Designing a minibinder against a TonB C-terminal domain-containing protein

The target is a TonB C-terminal domain-containing protein from Flavobacterium.

Target sequence: MNGKVYITFVVEKDGSLSEFKILRDVGYGTGDEAIRVMKLCPKWIPGKIDGKPVRVLYSLPITIQQEK

Starting binder, the initial reference: MRRRYEELFRRLEEEFERRPDSPSRAEREEYREAYRFFRESARSPLLRRILFGIGETFFRQRARGEPPRAGMPAPLAAFFYAFVRAQ

A model of the two together, with the target as the first chain:
Amino acid sequence: MNGKVYITFVVEKDGSLSEFKILRDVGYGTGDEAIRVMKLCPKWIPGKIDGKPVRVLYSLPITIQQEK
Amino acid sequence: MRRRYEELFRRLEEEFERRPDSPSRAEREEYREAYRFFRESARSPLLRRILFGIGETFFRQRARGEPPRAGMPAPLAAFFYAFVRAQ
Repeated sequence: MNGKVYITFVVEKDGSLSEFKILRDVGYGTGDEAIRVMKLCPKWIPGKIDGKPVRVLYSLPITIQQEK
Repeated sequence: MRRRYEELFRRLEEEFERRPDSPSRAEREEYREAYRFFRESARSPLLRRILFGIGETFFRQRARGEPPRAGMPAPLAAFFYAFVRAQ
């Protein structure tokens, strides 16, 4: 199970993470597990334009290697 | 293999006891939340690989310096950094 998992999510104005999508998976439910982990993540710092929080789409390529 | 995020948390708790007014109570809770996230999420080899990949990607993207960016708060980033270095 090697390769890259590509997920996207939105960092909301309050820092919560939402709208998770799997753009590319390596199989075996790896993308679903990555999303499940990210759903447990504490709030992030929202992006700002001119001092005002905005929603930001975040792309997360995750390299998976099962060597060990 | 050393779990650096567990050592990081232990050191932070000792410092919080020694200096209970710094950092703020809210900031100390952010460190505890970050630790709980790693403790719960690093249970299996697959989950540890996912966490490593997330941390590695985050630090590469941050090095490119593209604003405006949402990002991890400092406590969470510190635990990701400790975790990535332990792998």

All structures and effects described here are computed, not measured in experiments.

Were the binder to carry threonine in place of Ala82, how would it fare? Likely worse than the reference. Neither residue, in helix 4, keeps contact with the target. Binder Pro73 loses touch with target Ile45, but the contacts offer no clear cause.

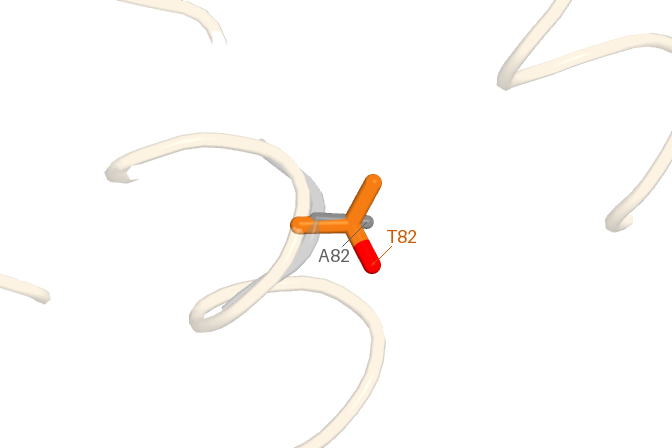
Threonine (new, orange) in place of binder Ala82 (old, gray), with no target residue (otherwise blue) near enough to draw. Dashes in these pictures mark polar contacts in a single prediction; the text counts only contacts that most of the models share.

Would tryptophan in place of Phe37, leucine in place of Phe52, alanine in place of Arg69 and proline in place of Met72 make binding weaker or stronger? Probably neither; it is predicted to be roughly equal. Trp37, in helix 2, still rests against target Val37, Leu40, Cys41 and Pro42, and adds a hydrogen bond to the Val37 backbone. Loop residue Ala69 gains a backbone bond to target Gly47. These additions bring no net advantage, so the reference stays.

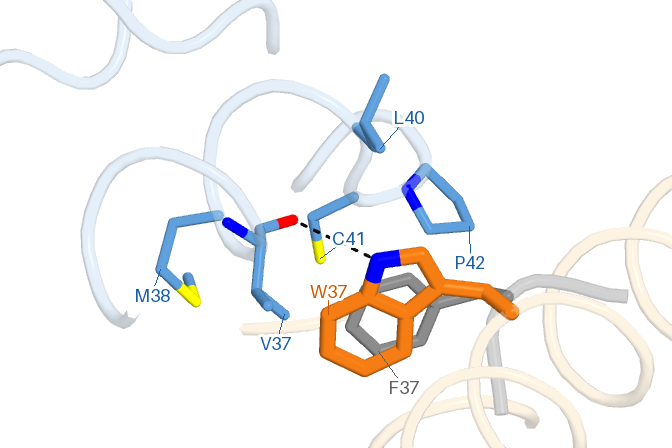
Tryptophan in place of binder Phe37, beside target Val37, Leu40, Cys41 and Pro42.

Is a binder with valine in place of Ile50 expected to keep, gain or lose binding? It is expected to lose binding. From helix 3, isoleucine reaches target Thr30, Glu33 and Ala34, whereas valine retains only Ala34. One carbon shorter, it probably underfills this site.

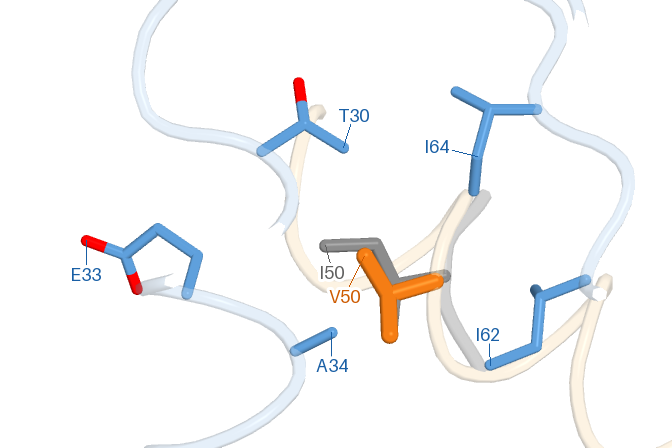
Valine in place of binder Ile50, beside target Thr30, Glu33 and Ala34.

How is predicted binding affected by valine in place of Ile54, arginine in place of Gln61 and isoleucine in place of Leu76? Negatively, and the binder cannot be placed reliably. In the reference, Ile54 meets the target's nonpolar Met38, Leu60 and Ile62, Gln61 hydrogen-bonds to target Tyr58, and Leu76 touches target Pro42. Disturbing any of these could be responsible.

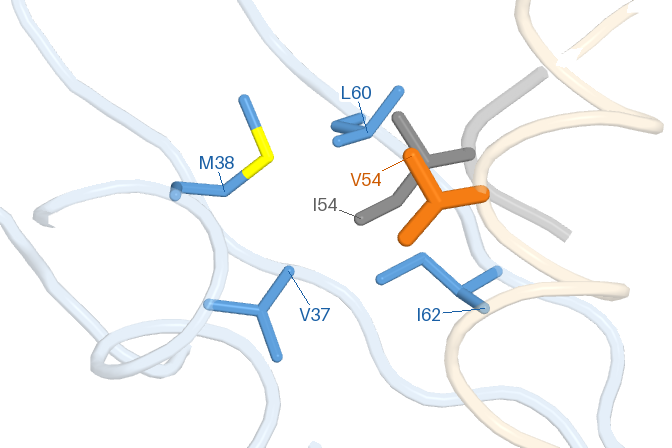
Valine in place of binder Ile54, beside target Met38, Leu60 and Ile62.

How would the binder fare with aspartate in place of Phe37, threonine in place of Ile50, glutamine in place of Met72 and proline in place of Leu76? Likely worse than the reference, with no dependable bound arrangement. Polar groups replace nonpolar ones that touch the target, including Met72 against target Trp44, and proline may disrupt helix 4.

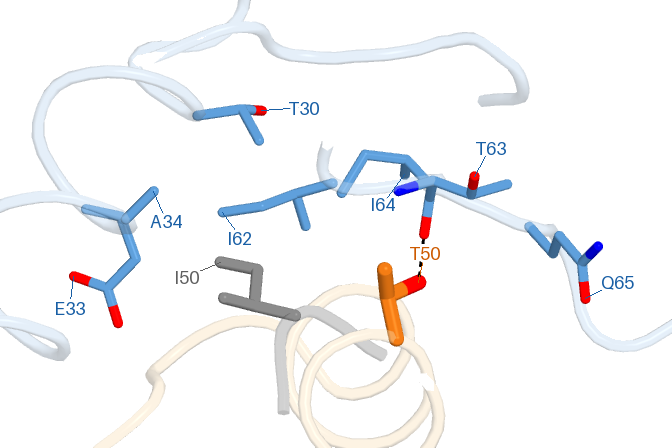
Threonine in place of binder Ile50, beside target Thr30, Glu33 and Ala34.

Would phenylalanine in place of binder Glu33, threonine in place of Ala34 and phenylalanine in place of Leu46 weaken or strengthen binding? Weaken it greatly, the prediction says. The original residues lie by target Pro42 or, for Leu46, graze target Met1 and Thr30. Added bulk may crowd these edges, but the variant's placement is too uncertain to tell.

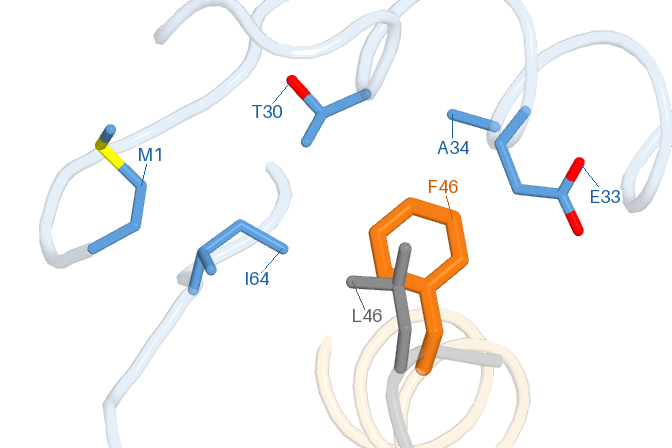
Phenylalanine in place of binder Leu46, beside target Met1, Thr30 and Glu33.

Should we expect binding to hold, rise or fall with tryptophan in place of Phe37, valine in place of Leu46, asparagine in place of Pro73 and glutamate in place of Leu76? It is expected to fall steeply, and no convincing complex emerges. Since Trp37 is tolerated in an earlier step, suspicion falls on the others, especially the polar replacements for Pro73 and Leu76, which normally cover target Trp44, Ile45 and Pro42.

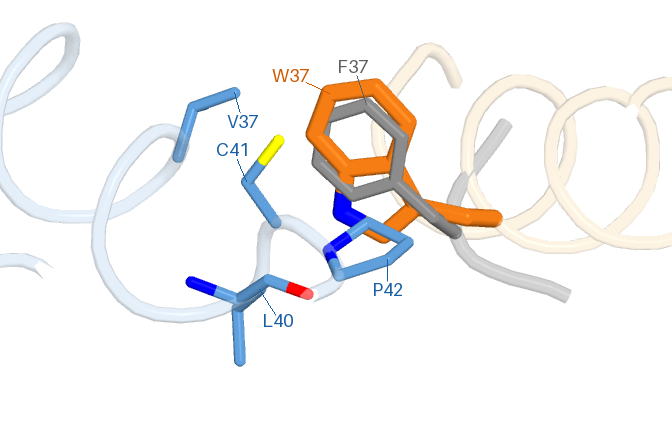
Tryptophan in place of binder Phe37, beside target Val37, Leu40, Cys41 and Pro42.

How does predicted binding respond to isoleucine in place of Phe58, asparagine in place of Gly71, tryptophan in place of Met72 and tyrosine in place of Pro73? Very negatively, leaving the binder's position unresolved. The reference loop lies on target Trp44 and shares a backbone hydrogen bond with target Ile45. Enlarging three consecutive residues may spoil that fit.

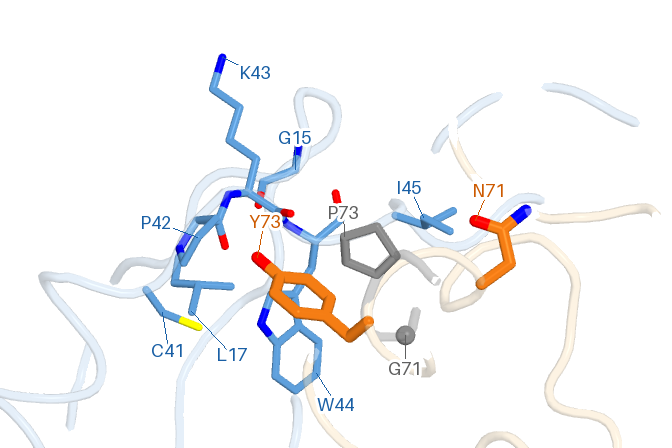
Tyrosine in place of binder Pro73 and asparagine in place of Gly71, overlaid on the reference pose beside target Lys43, Trp44 and Ile45.

Were the binder to carry tyrosine in place of Phe37, arginine in place of Gly71 and proline in place of Met72, how would it fare? Likely better, and this becomes the reference. Arg71 keeps the backbone bond to target Ile45 and now also leans against that residue. Pro72 stays on target Trp44 and may stiffen the loop. Tyr37 keeps target Val37 and Leu40 but leaves Cys41 and Pro42. No single replacement can take the credit.

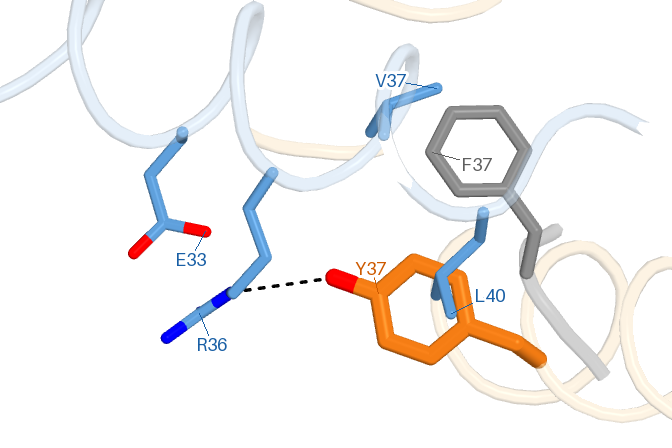
Tyrosine in place of binder Phe37, with the old binder overlaid on the new pose, beside target Val37 and Leu40.

Would a variant with alanine in place of Leu47 bind more weakly or more strongly? More strongly, by prediction, so it is carried forward. Leucine, in helix 3, presses against the target's charged Glu33, which alanine only brushes. Binder Tyr37 now reaches target Cys41 and Pro42 and hydrogen-bonds to the Val37 backbone, while some other contacts fade. Removing bulk may let the helices settle better.

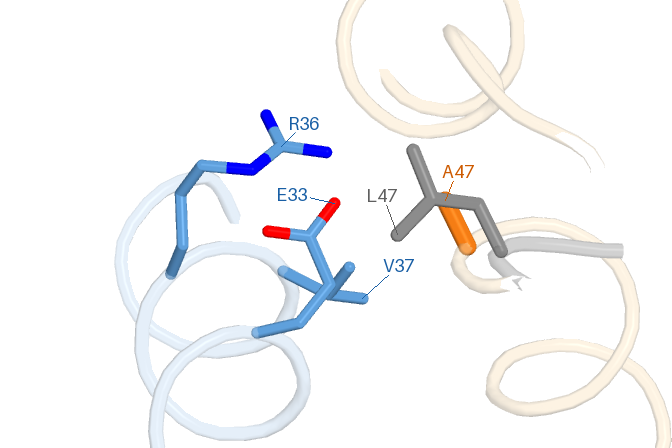
Alanine in place of binder Leu47, beside target Glu33, Arg36 and Val37.

Is binding expected to be kept, gained or lost with phenylalanine in place of Leu46, histidine in place of Arg60 and glutamine in place of Pro72? A loss is expected. Phe46 adds target Gly29 to its neighbours Thr30 and Glu33, Gln72 still meets target Trp44, and position 60 stays unengaged. The contacts do not explain the decline.

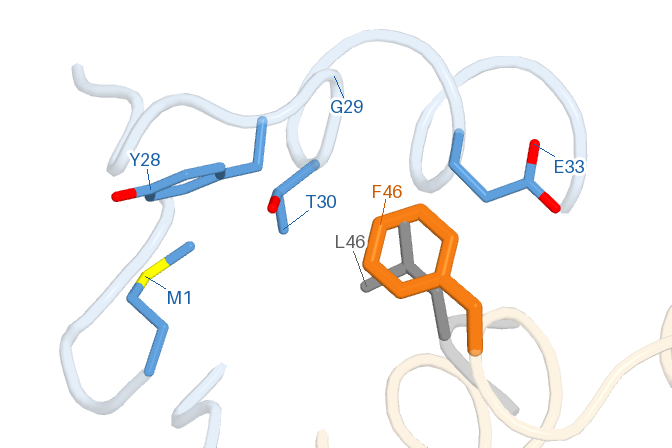
Phenylalanine in place of binder Leu46, beside target Gly29, Thr30 and Glu33.

How is modelled binding affected by leucine in place of Met1, leucine in place of Ser41, serine in place of Ala42 and isoleucine in place of Glu66? Positively, and all four join the reference. Only position 41, in helix 2, has lasting target contact. It gives up a backbone hydrogen bond to target Arg36 but covers Leu40 as well as Val37, a plausible match of nonpolar surfaces. Binder Ser44 also gains a hydrogen bond to target Glu33. The individual contributions remain unknown.

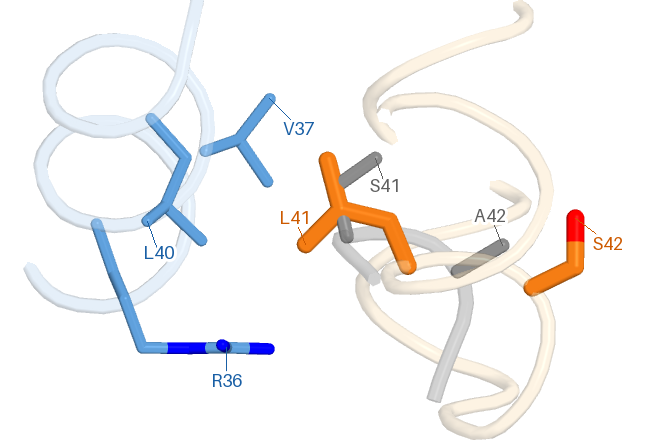
Leucine in place of binder Ser41 and serine in place of Ala42, beside target Arg36, Val37 and Leu40.

How would the binder fare with valine in place of Ile54, alanine in place of Glu56, threonine in place of Gln61 and phenylalanine in place of Leu76? Likely far worse than the reference. Val54 loses target Ile62 and Thr61 loses the hydrogen bond to target Tyr58, probably for lack of reach. Phe76 adds target Cys41 but may displace binder Tyr37, which no longer nestles against target Val37 and Pro42.

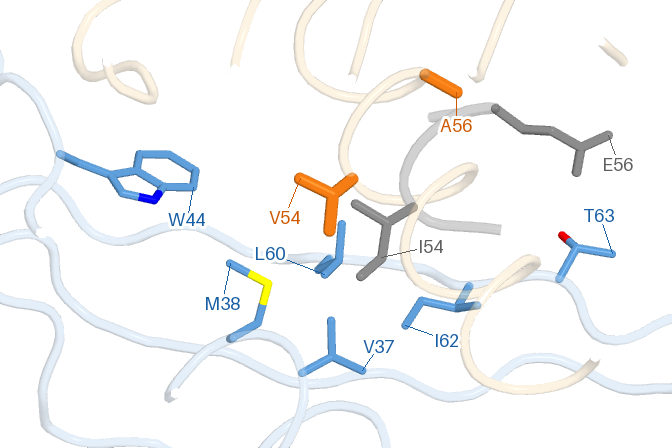
Valine in place of binder Ile54 and alanine in place of Glu56, beside target Met38, Leu60, Ile62 and Thr63.

Would isoleucine in place of Leu51, leucine in place of Ile54, tyrosine in place of Arg69 and lysine in place of Pro73 give weaker or stronger binding? Weaker, in the prediction. Ile51 pulls back from target Val37, Leu54 loses target Leu60, and binder Thr57 no longer lies snugly on target Leu60 and Pro61. The loop's contacts change little. Since leucine and isoleucine are equal in size, branching may matter along helix 3.

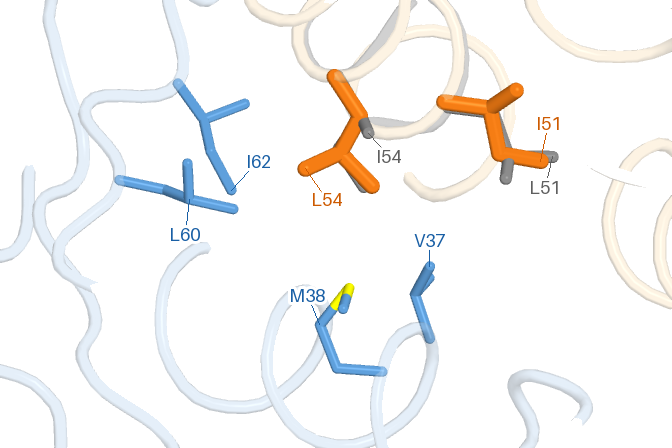
Leucine in place of binder Ile54 and isoleucine in place of Leu51, beside target Val37, Met38, Leu60 and Ile62.

Would the binder keep, gain or lose binding with methionine in place of Arg49, asparagine in place of Leu51 and glutamine in place of Ile54? A large loss is predicted, without a trustworthy bound structure. Arg49 only skims the target, but Leu51 and Ile54 cover target Val37, Met38, Leu60 and Ile62. Those side chains offer amides no hydrogen bonds, which probably makes burial costly.

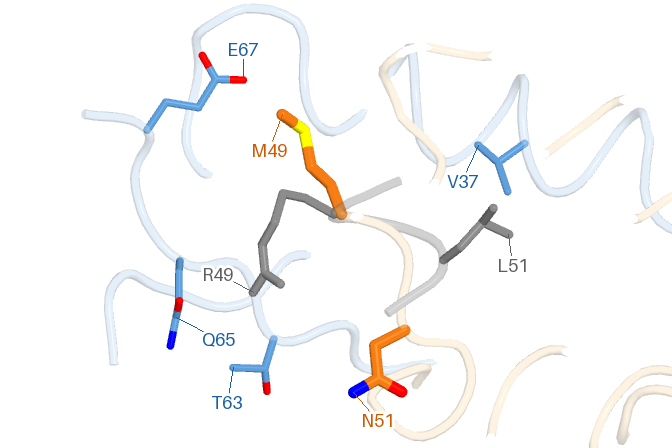
Methionine in place of binder Arg49 and asparagine in place of Leu51, overlaid on the reference pose beside target Val37, Thr63 and Gln65.

How is predicted binding affected by phenylalanine in place of Tyr5, arginine in place of Glu40 and arginine in place of Phe59? It isn't, really, and the reference stands. Arg40, in helix 2, picks up target Leu40, while positions 5 and 59 remain outside the interface.

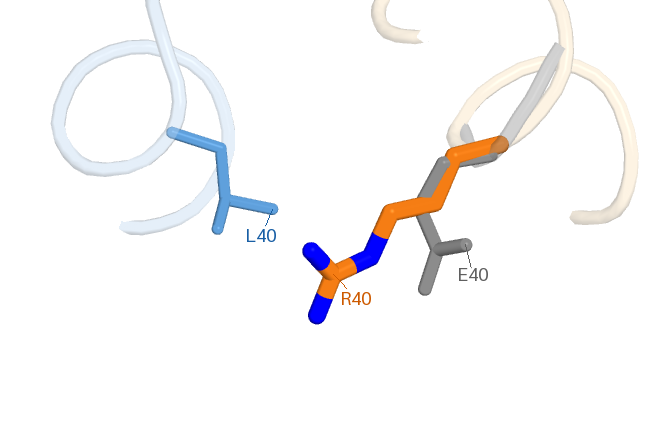
Arginine in place of binder Glu40, beside target Leu40.

Were the binder to carry tryptophan in place of Ile50, how would it fare? Likely far worse than the reference. The large ring adds target Val5, Ile7 and Ile64 and a hydrogen bond to the Thr30 backbone. Yet binder Ile54 loses target Ile62, Thr57 stops resting on target Pro61, and Gln61 loses its bond to target Tyr58. Tryptophan seems to wedge the rest of helix 3 out of position.

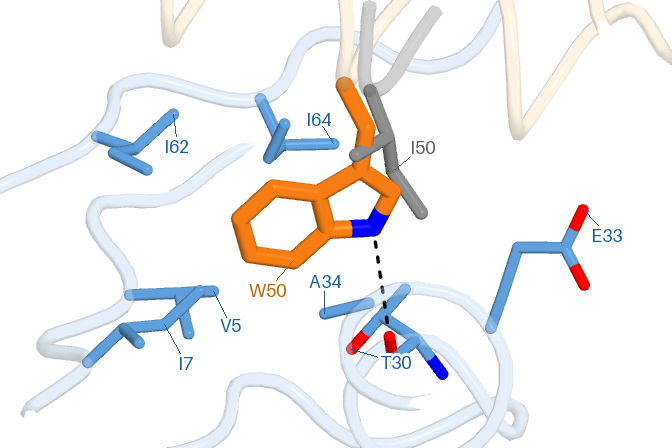
Tryptophan in place of binder Ile50, beside target Val5, Ile7, Thr30, Ile62 and Ile64.

Would methionine in place of Ile50, isoleucine in place of Gly53 and glutamine in place of Arg69 make binding weaker or stronger? Much weaker, as modelled. Met50 loses target Glu33, and Ile53 meets target Ile62 while binder Ile54 loses it, which suggests crowding. Gln69 gains a backbone bond to target Gly47, but the bond from binder Ser44 to target Glu33 disappears.

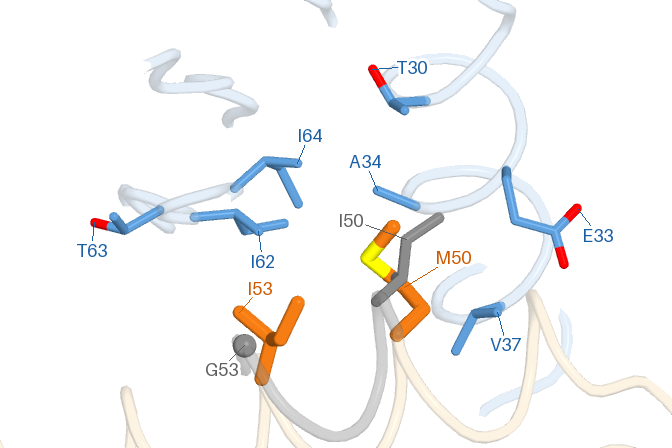
Methionine in place of binder Ile50 and isoleucine in place of Gly53, beside target Glu33, Ala34, Val37 and Ile62.

The best design carries Leu1, Tyr37, Leu41, Ser42, Ala47, Ile66, Arg71 and Pro72. It is predicted to bind far better than the start, with a confidently modelled interface.

Final sequence: LRRRYEELFRRLEEEFERRPDSPSRAEREEYREAYRYFRELSRSPLARRILFGIGETFFRQRARGIPPRARPPAPLAAFFYAFVRAQ

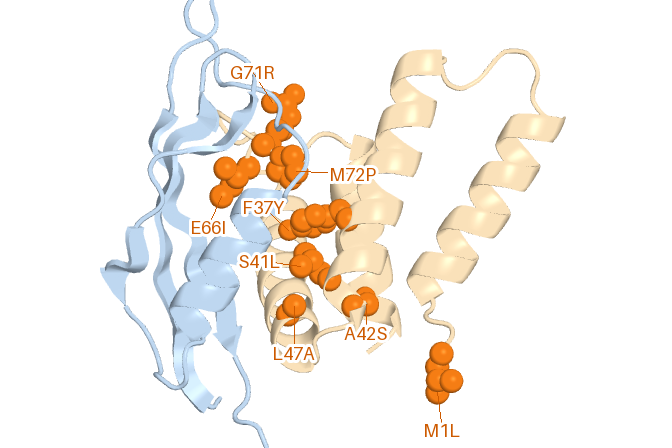
The final complex, with the target pale blue, the binder pale orange and side chains that differ from the start as orange spheres.

The predictions favor a closely fitted nonpolar face on binder helix 3, with Ile50, Leu51 and Ile54 covering target Ala34, Val37, Met38, Leu60 and Ile62. Single replacements show that isoleucine beats both valine and tryptophan at position 50, and alanine beats leucine at 47. Around this core, the best model has hydrogen bonds from binder Ser44, Thr57 and Gln61 to target Glu33, the Pro61 backbone and Tyr58, respectively.

Less certainly, because these positions change in groups, the predictions favor an aromatic residue at binder position 37 and leucines at 41 and 76 over target Val37, Leu40 and Pro42, with the Arg71, Pro72 and Pro73 loop against target Trp44 and Ile45. They disfavor polar replacements on these nonpolar patches, shorter or differently branched core residues, and extra bulk that wins local contacts at the expense of the rest of helix 3.